Student: The target is the type II toxin-antitoxin system death-on-curing family toxin from Micromonospora endophytica.

Target sequence: MAKVRDAGILVAAATRPHAHLVGRAVYPTALDKAAALLHGLMMWRPLDLWNAGLAWAAMRVFLSRSGLTFSMPAKERMALTDALTSGEVNSVEELAVRLSPYLEMSS

Starting minibinder: MSREAMEKVAVFAEAFGDEELARLLRRALRGGGVSKDELRRALRRFIRKVEESEDIPRPRDKRQLVSTLRSMLSEVESS

Structure prediction before any mutation:
Amino acid sequence: MAKVRDAGILVAAATRPHAHLVGRAVYPTALDKAAALLHGLMMWRPLDLWNAGLAWAAMRVFLSRSGLTFSMPAKERMALTDALTSGEVNSVEELAVRLSPYLEMSS
Amino acid sequence: MSREAMEKVAVFAEAFGDEELARLLRRALRGGGVSKDELRRALRRFIRKVEESEDIPRPRDKRQLVSTLRSMLSEVESS
Repeated sequence: MAKVRDAGILVAAATRPHAHLVGRAVYPTALDKAAALLHGLMMWRPLDLWNAGLAWAAMRVFLSRSGLTFSMPAKERMALTDALTSGEVNSVEELAVRLSPYLEMSS
Repeated sequence: MSREAMEKVAVFAEAFGDEELARLLRRALRGGGVSKDELRRALRRFIRKVEESEDIPRPRDKRQLVSTLRSMLSEVESS
């Protein structure tokens, strides 16, 4: 059964998109911010189970609130999830590249 | 409903952008009174949202979340 393993990790993942370093946004675009949110929730594992579903939902809603529709199907999300957990994709920058084909401006 | 189940579902409701369900569960977690009718309707709506979503990539995880939500709904309806 899924439960909150560490609320501090939830807060850290939720605030990551708006991080600044030396006065500059670390994740300057909505896509970069969404990728950072997805990556943190998936990899830092605030829940004991279902962190991938949490991460994808939060990221999609973040993009939606930024005026972007995200269209990656569940099967492809599963493949990308596996790539992240295996280390094949190991940076927020590369993750953002993998997400970009599935973004559209909301109508 | 168990506090643990309410906490889990509140986190998911927030992640899915379902503010109504998230608010109801946060109120219940703080010991506040919550309308059974509001909670029932919010849970039913959220179940449909989860079932229709691509957000939960592993089918087993989706089935398990839906099962948890339906169990909570059953508890509300029986009390």

Tutor: All structures and binding outcomes here are predictions from modeled complexes, not measurements.

Student: In the binder's first helix, K8 rests against target A2 and K3. How does K8→I affect affinity?

Tutor: Predicted affinity drops sharply, and no reliable pose emerges. A branched side chain may fit poorly here.

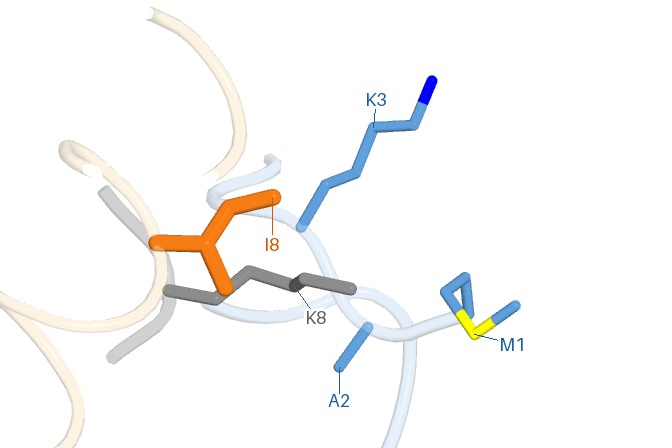
K8→I overlaid on the parent's pose near target A2 and K3, with the old side chain gray, the new orange and target residues blue. The close-ups each come from a single predicted structure, whose polar contacts are dashed; the text follows the consensus of the predictions, so the two can differ.

Student: Binder loop residue R58 touches target M78 and forms a salt bridge with D82; D61, in helix 4, touches target W50. Is binding gained or reduced with R58→K + D61→E?

Tutor: Reduced, in the model. Both keep their packing, but the salt bridge disappears, perhaps because lysine has less reach.

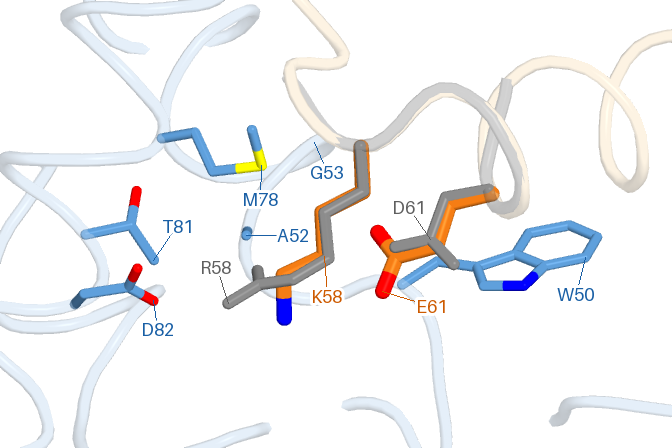
R58→K + D61→E near target W50, M78 and D82.

Student: Binder Q64, in helix 4, packs against and hydrogen-bonds to target W50. Does R58→Y + Q64→S favor binding?

Tutor: It is predicted to, and this becomes the parent. Y58 lies against target A52, M78 and T81 and hydrogen-bonds to D82, while S64 keeps both W50 interactions. A ring with a polar tip plausibly suits that patch, though the substitutions share credit.

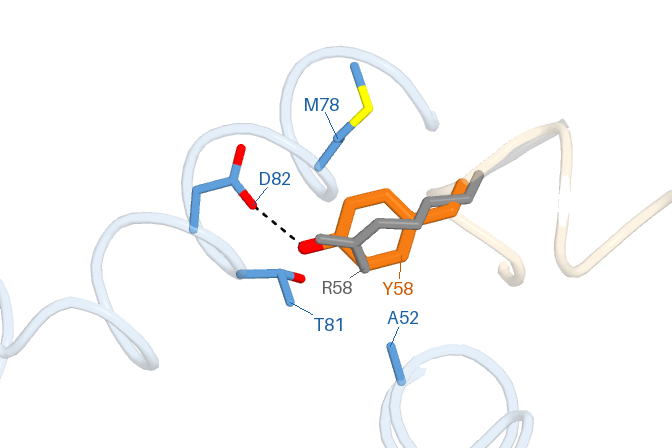
R58→Y near target A52, M78, T81 and D82.

Student: Binder loop residue P57 nestles among target A52, W56, R77 and M78. What would you anticipate from P57→T?

Tutor: A large predicted decline. Threonine loses A52, and neighboring binder residues lose contacts with target G53 and R77. Proline's rigidity probably shapes the loop.

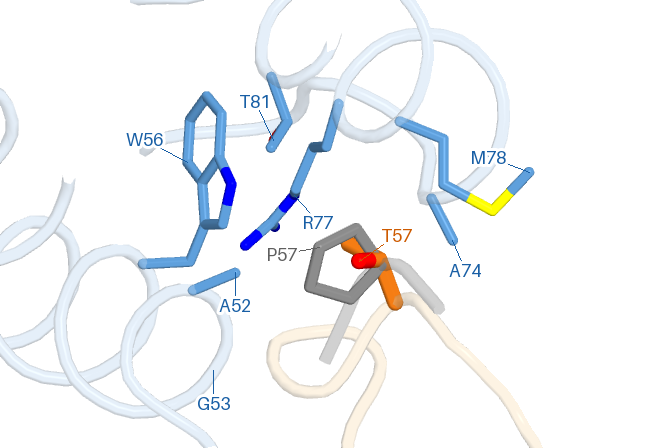
P57→T near target A52, W56, R77 and M78.

Student: Does Y58→W, replacing the ring that bonds to target D82, hold the target more firmly?

Tutor: No, much less firmly, by prediction. Tryptophan adds contact with target W56 but loses the D82 bond, and its bulk may displace the loop.

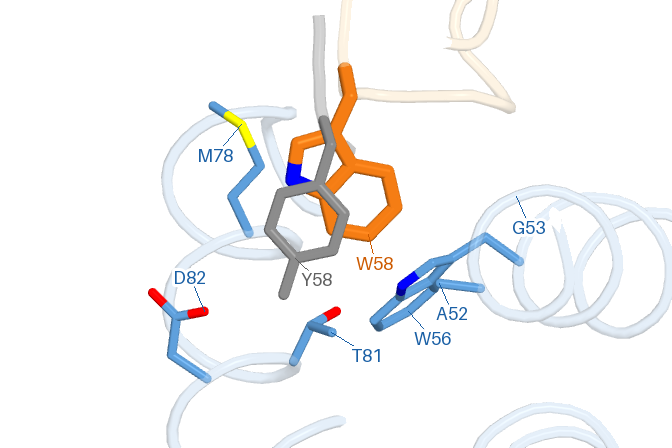
Y58→W near target W56, M78 and D82.

Student: Binder F16, in helix 1, touches target A57; loop residue E54 hydrogen-bonds to target R77 and the A74 backbone. Evaluate F16→Y + E54→D.

Tutor: Computed affinity decreases. Y16 keeps A57, while D54 only grazes its partners. Either substitution could be responsible.

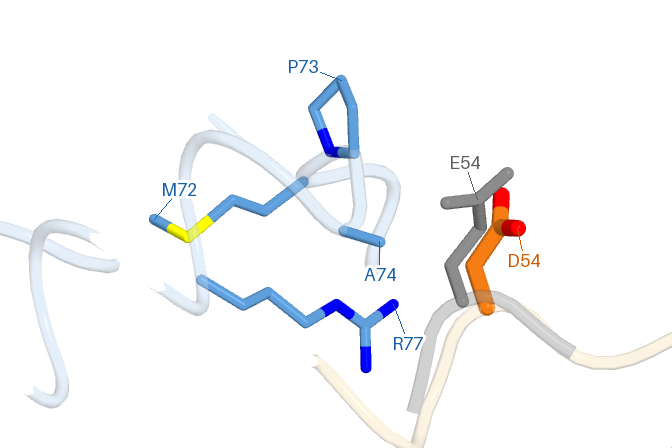
E54→D near target A74 and R77.

Student: In helix 1, binder F12 contacts target L47, W50, G53 and L54. Loop residue D55 touches target W56 and A57 and pairs with R60 and R77. Is binding gained with F12→Y + D55→E?

Tutor: It is reduced in the prediction. Y12 adds hydrogen bonds to the target backbone, but E55 loses the R77 salt bridge. Aspartate's length may suit bridging both arginines.

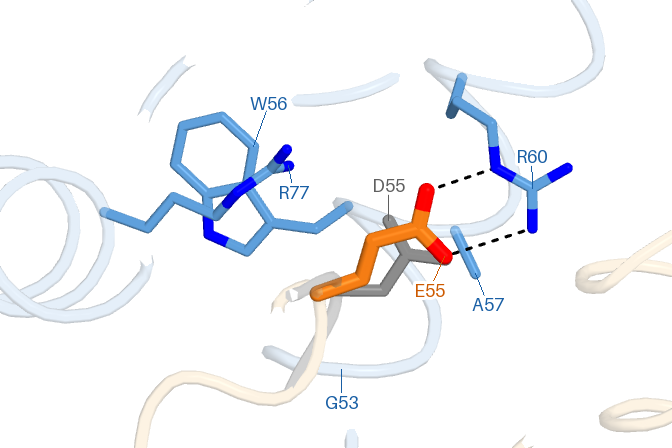
D55→E near target R60 and R77.

Student: Binder E19, in helix 2, pairs with target R65. Comment on E19→M + D55→Q.

Tutor: It strongly disfavors predicted binding, leaving no trustworthy pose. Both substitutions remove acids facing target arginines, a likely cause.

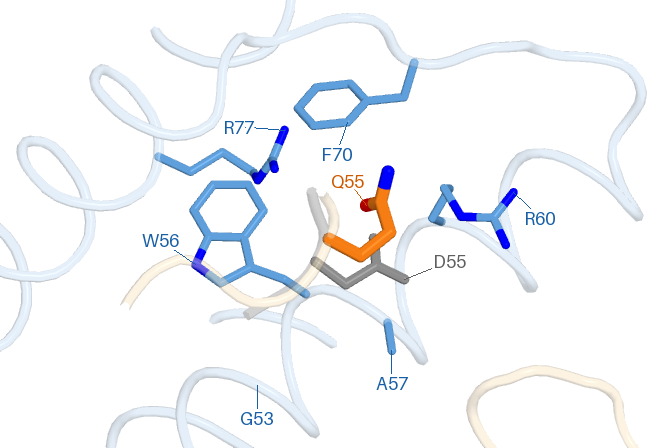
D55→Q near target R60 and R77.

Student: What would you expect from S64→D, where the binder's serine hydrogen-bonds to target W50?

Tutor: Essentially no predicted change, so the parent stays. Aspartate still touches W50 without that bond, which appears dispensable.

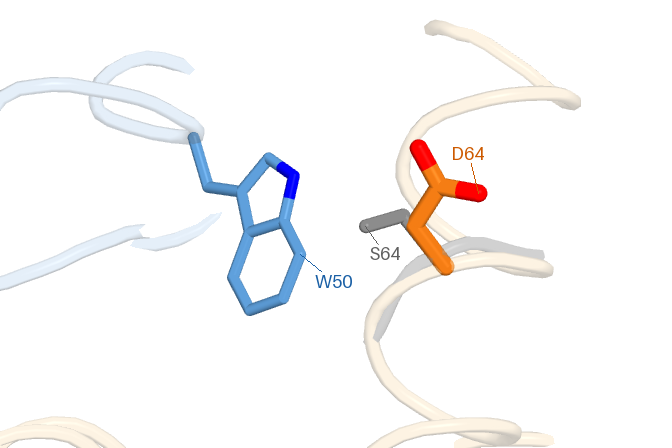
S64→D beside target W50.

Student: Does E54→D alone, beside target A74 and R77, give a firmer hold?

Tutor: No, about as firm in the model, and we keep E54. D54 touches target P73 and A74 and retains the backbone bond to R77. The earlier paired decline therefore probably involves F16→Y, alone or in combination.

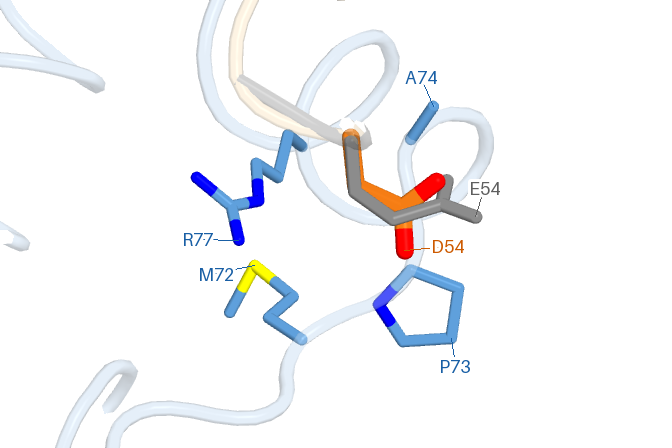
E54→D near target P73, A74 and R77.

Student: Binder A15, a helical turn from F12, sits against target A58. Evaluate F12→Y + A15→Q.

Tutor: Predicted affinity decreases greatly. Q15 reaches target L54, while binder V11 loses L54 and Y12 loses target L47. Larger polar groups may crowd this nonpolar surface.

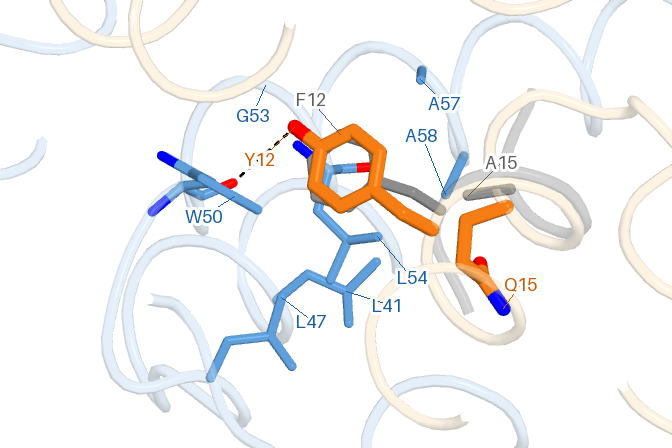
F12→Y + A15→Q near target L47, L54 and A58.

Student: Binder E7, in helix 1, has no lasting target contact, and D61 touches target W50. Is binding gained or reduced with E7→R + D61→E?

Tutor: Gained, by prediction, giving a new parent. R7 only brushes target V4, while E61 adds a hydrogen bond to the target G53 backbone. Glutamate's reach may help, but it also appears in the unfavorable R58→K pair and is never tested alone.

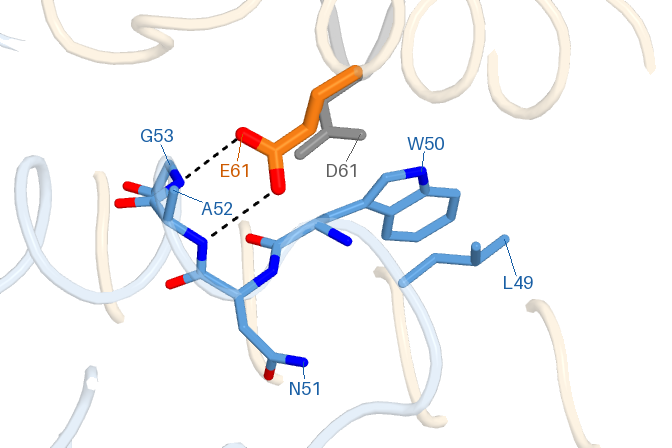
D61→E near target W50 and G53.

Student: Binder E14, in helix 1, touches target V11 and A12, and D55 bridges the two arginines. Does E14→F + D55→W favor binding?

Tutor: It heavily disfavors modeled binding. F14 finds no stable partner. W55 lies against target W56, R60, F70 and R77, but that packing apparently cannot replace two salt bridges.

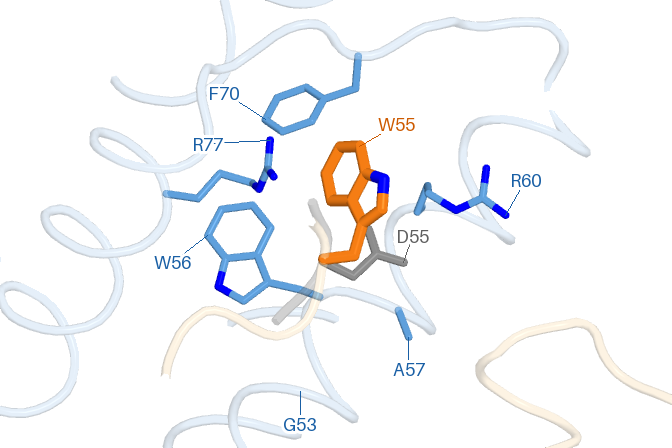
D55→W near target R60, F70 and R77.

Student: What would you anticipate from P57→A, in the binder loop beside target W56 and M78?

Tutor: A predicted decline. Alanine gives up all of proline's partners and touches only target A74. As with threonine, the ring's fit and stiffness seem to be missed.

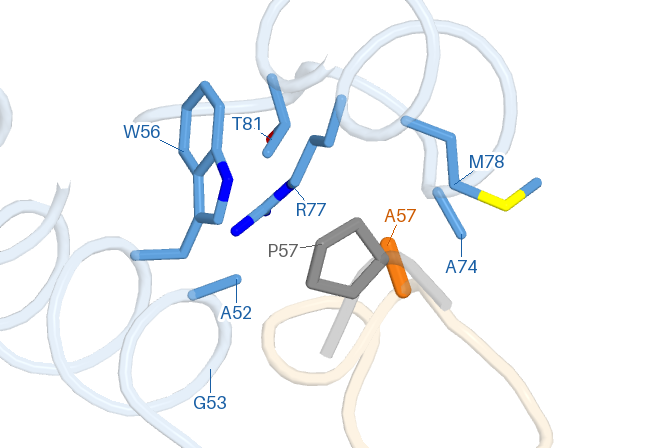
P57→A near target W56, A74 and M78.

Student: Binder V9, in helix 1, now touches target W50, and Y58 still bonds to target D82. Does V9→F + Y58→F bind more firmly?

Tutor: No, far less firmly in the prediction. Both keep their packing partners, but F58 lacks the hydroxyl for D82. That echoes Y58→W, although F9's bulk may contribute.

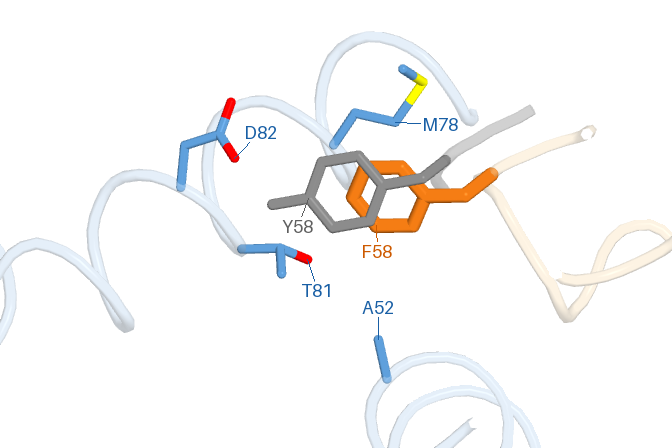
Y58→F near target M78, T81 and D82.

Student: In this parent, binder K8 touches target L47 and W50 and pairs with D48. Evaluate K8→A.

Tutor: Predicted affinity increases, and this becomes the parent. A8 lies against target A2 and K3, while binder E4 regains target K3 and binder V11 regains target L10. Despite the lost salt bridge, a small helix-favoring residue may seat the helix better than lysine or branched isoleucine.

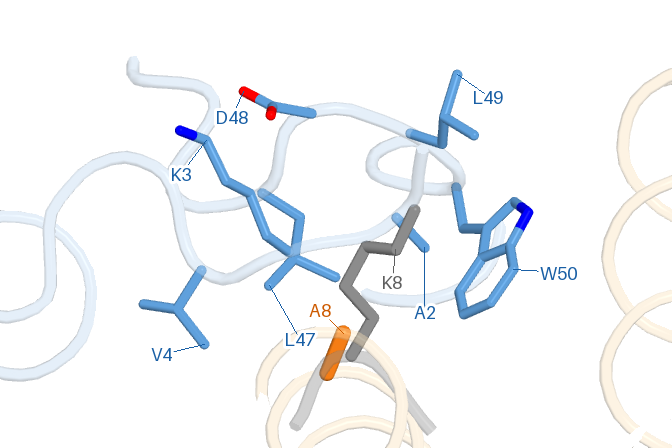
K8→A near target A2, K3 and D48.

Student: Binder A15 touches target A58, and E61 now hydrogen-bonds to the target backbone from W50 through G53. Is binding gained or reduced with A15→Y + E61→F?

Tutor: Greatly reduced, as predicted, with no dependable pose. Tyrosine may crowd A58, and phenylalanine's side chain cannot make those bonds; their effects are inseparable here.

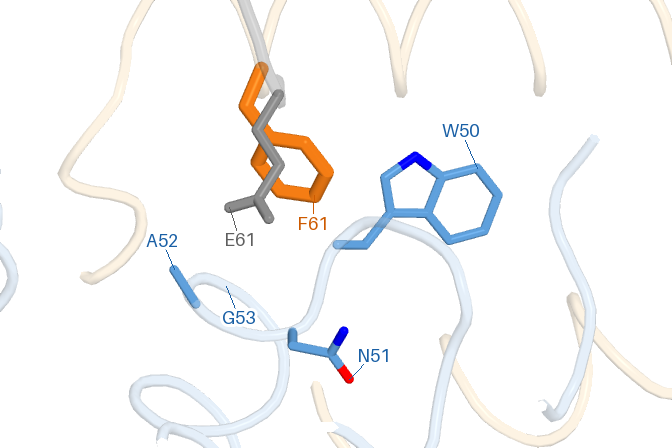
E61→F overlaid on the parent's pose near target W50, N51, A52 and G53.

Student: Which design comes out best?

Tutor: The one carrying E7→R + K8→A + R58→Y + D61→E + Q64→S. It is predicted to bind far better than the start, with a confidently modeled interface.

Final sequence: MSREAMRAVAVFAEAFGDEELARLLRRALRGGGVSKDELRRALRRFIRKVEESEDIPYPREKRSLVSTLRSMLSEVESS

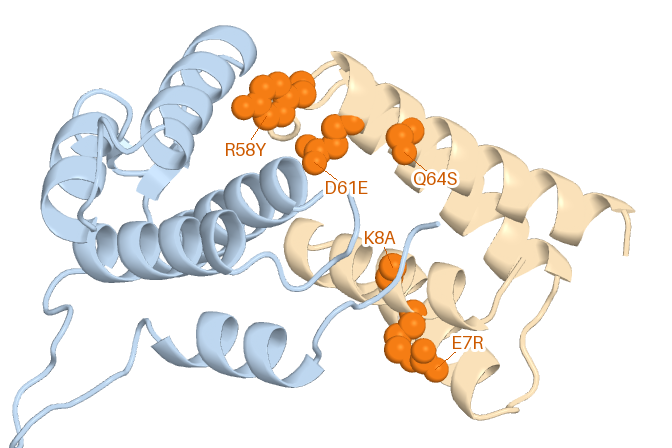
The final complex, with the target pale blue, the binder pale orange and side chains changed from the start as orange spheres.

Student: What does this target want from a binder?

Tutor: The predictions favor a binder loop with aspartate at 55 between target R60 and R77, proline at 57 against target W56 and M78, and tyrosine at 58 reaching target D82. Glutamate at binder 61 appears to suit the exposed target backbone from W50 to G53.

Along the binder's first helix, they favor alanine at 8 and keeping A15, F12 and F16 against the nonpolar surface around target L54, A57 and A58. Binder E19 supplies an acid for target R65. Evidence for these last four comes only from paired substitutions. Binder positions 54 and 64 both tolerate aspartate.

The predictions discourage replacing P57, neutralizing D55, losing the Y58 hydroxyl, placing isoleucine at binder 8, or enlarging binder A15.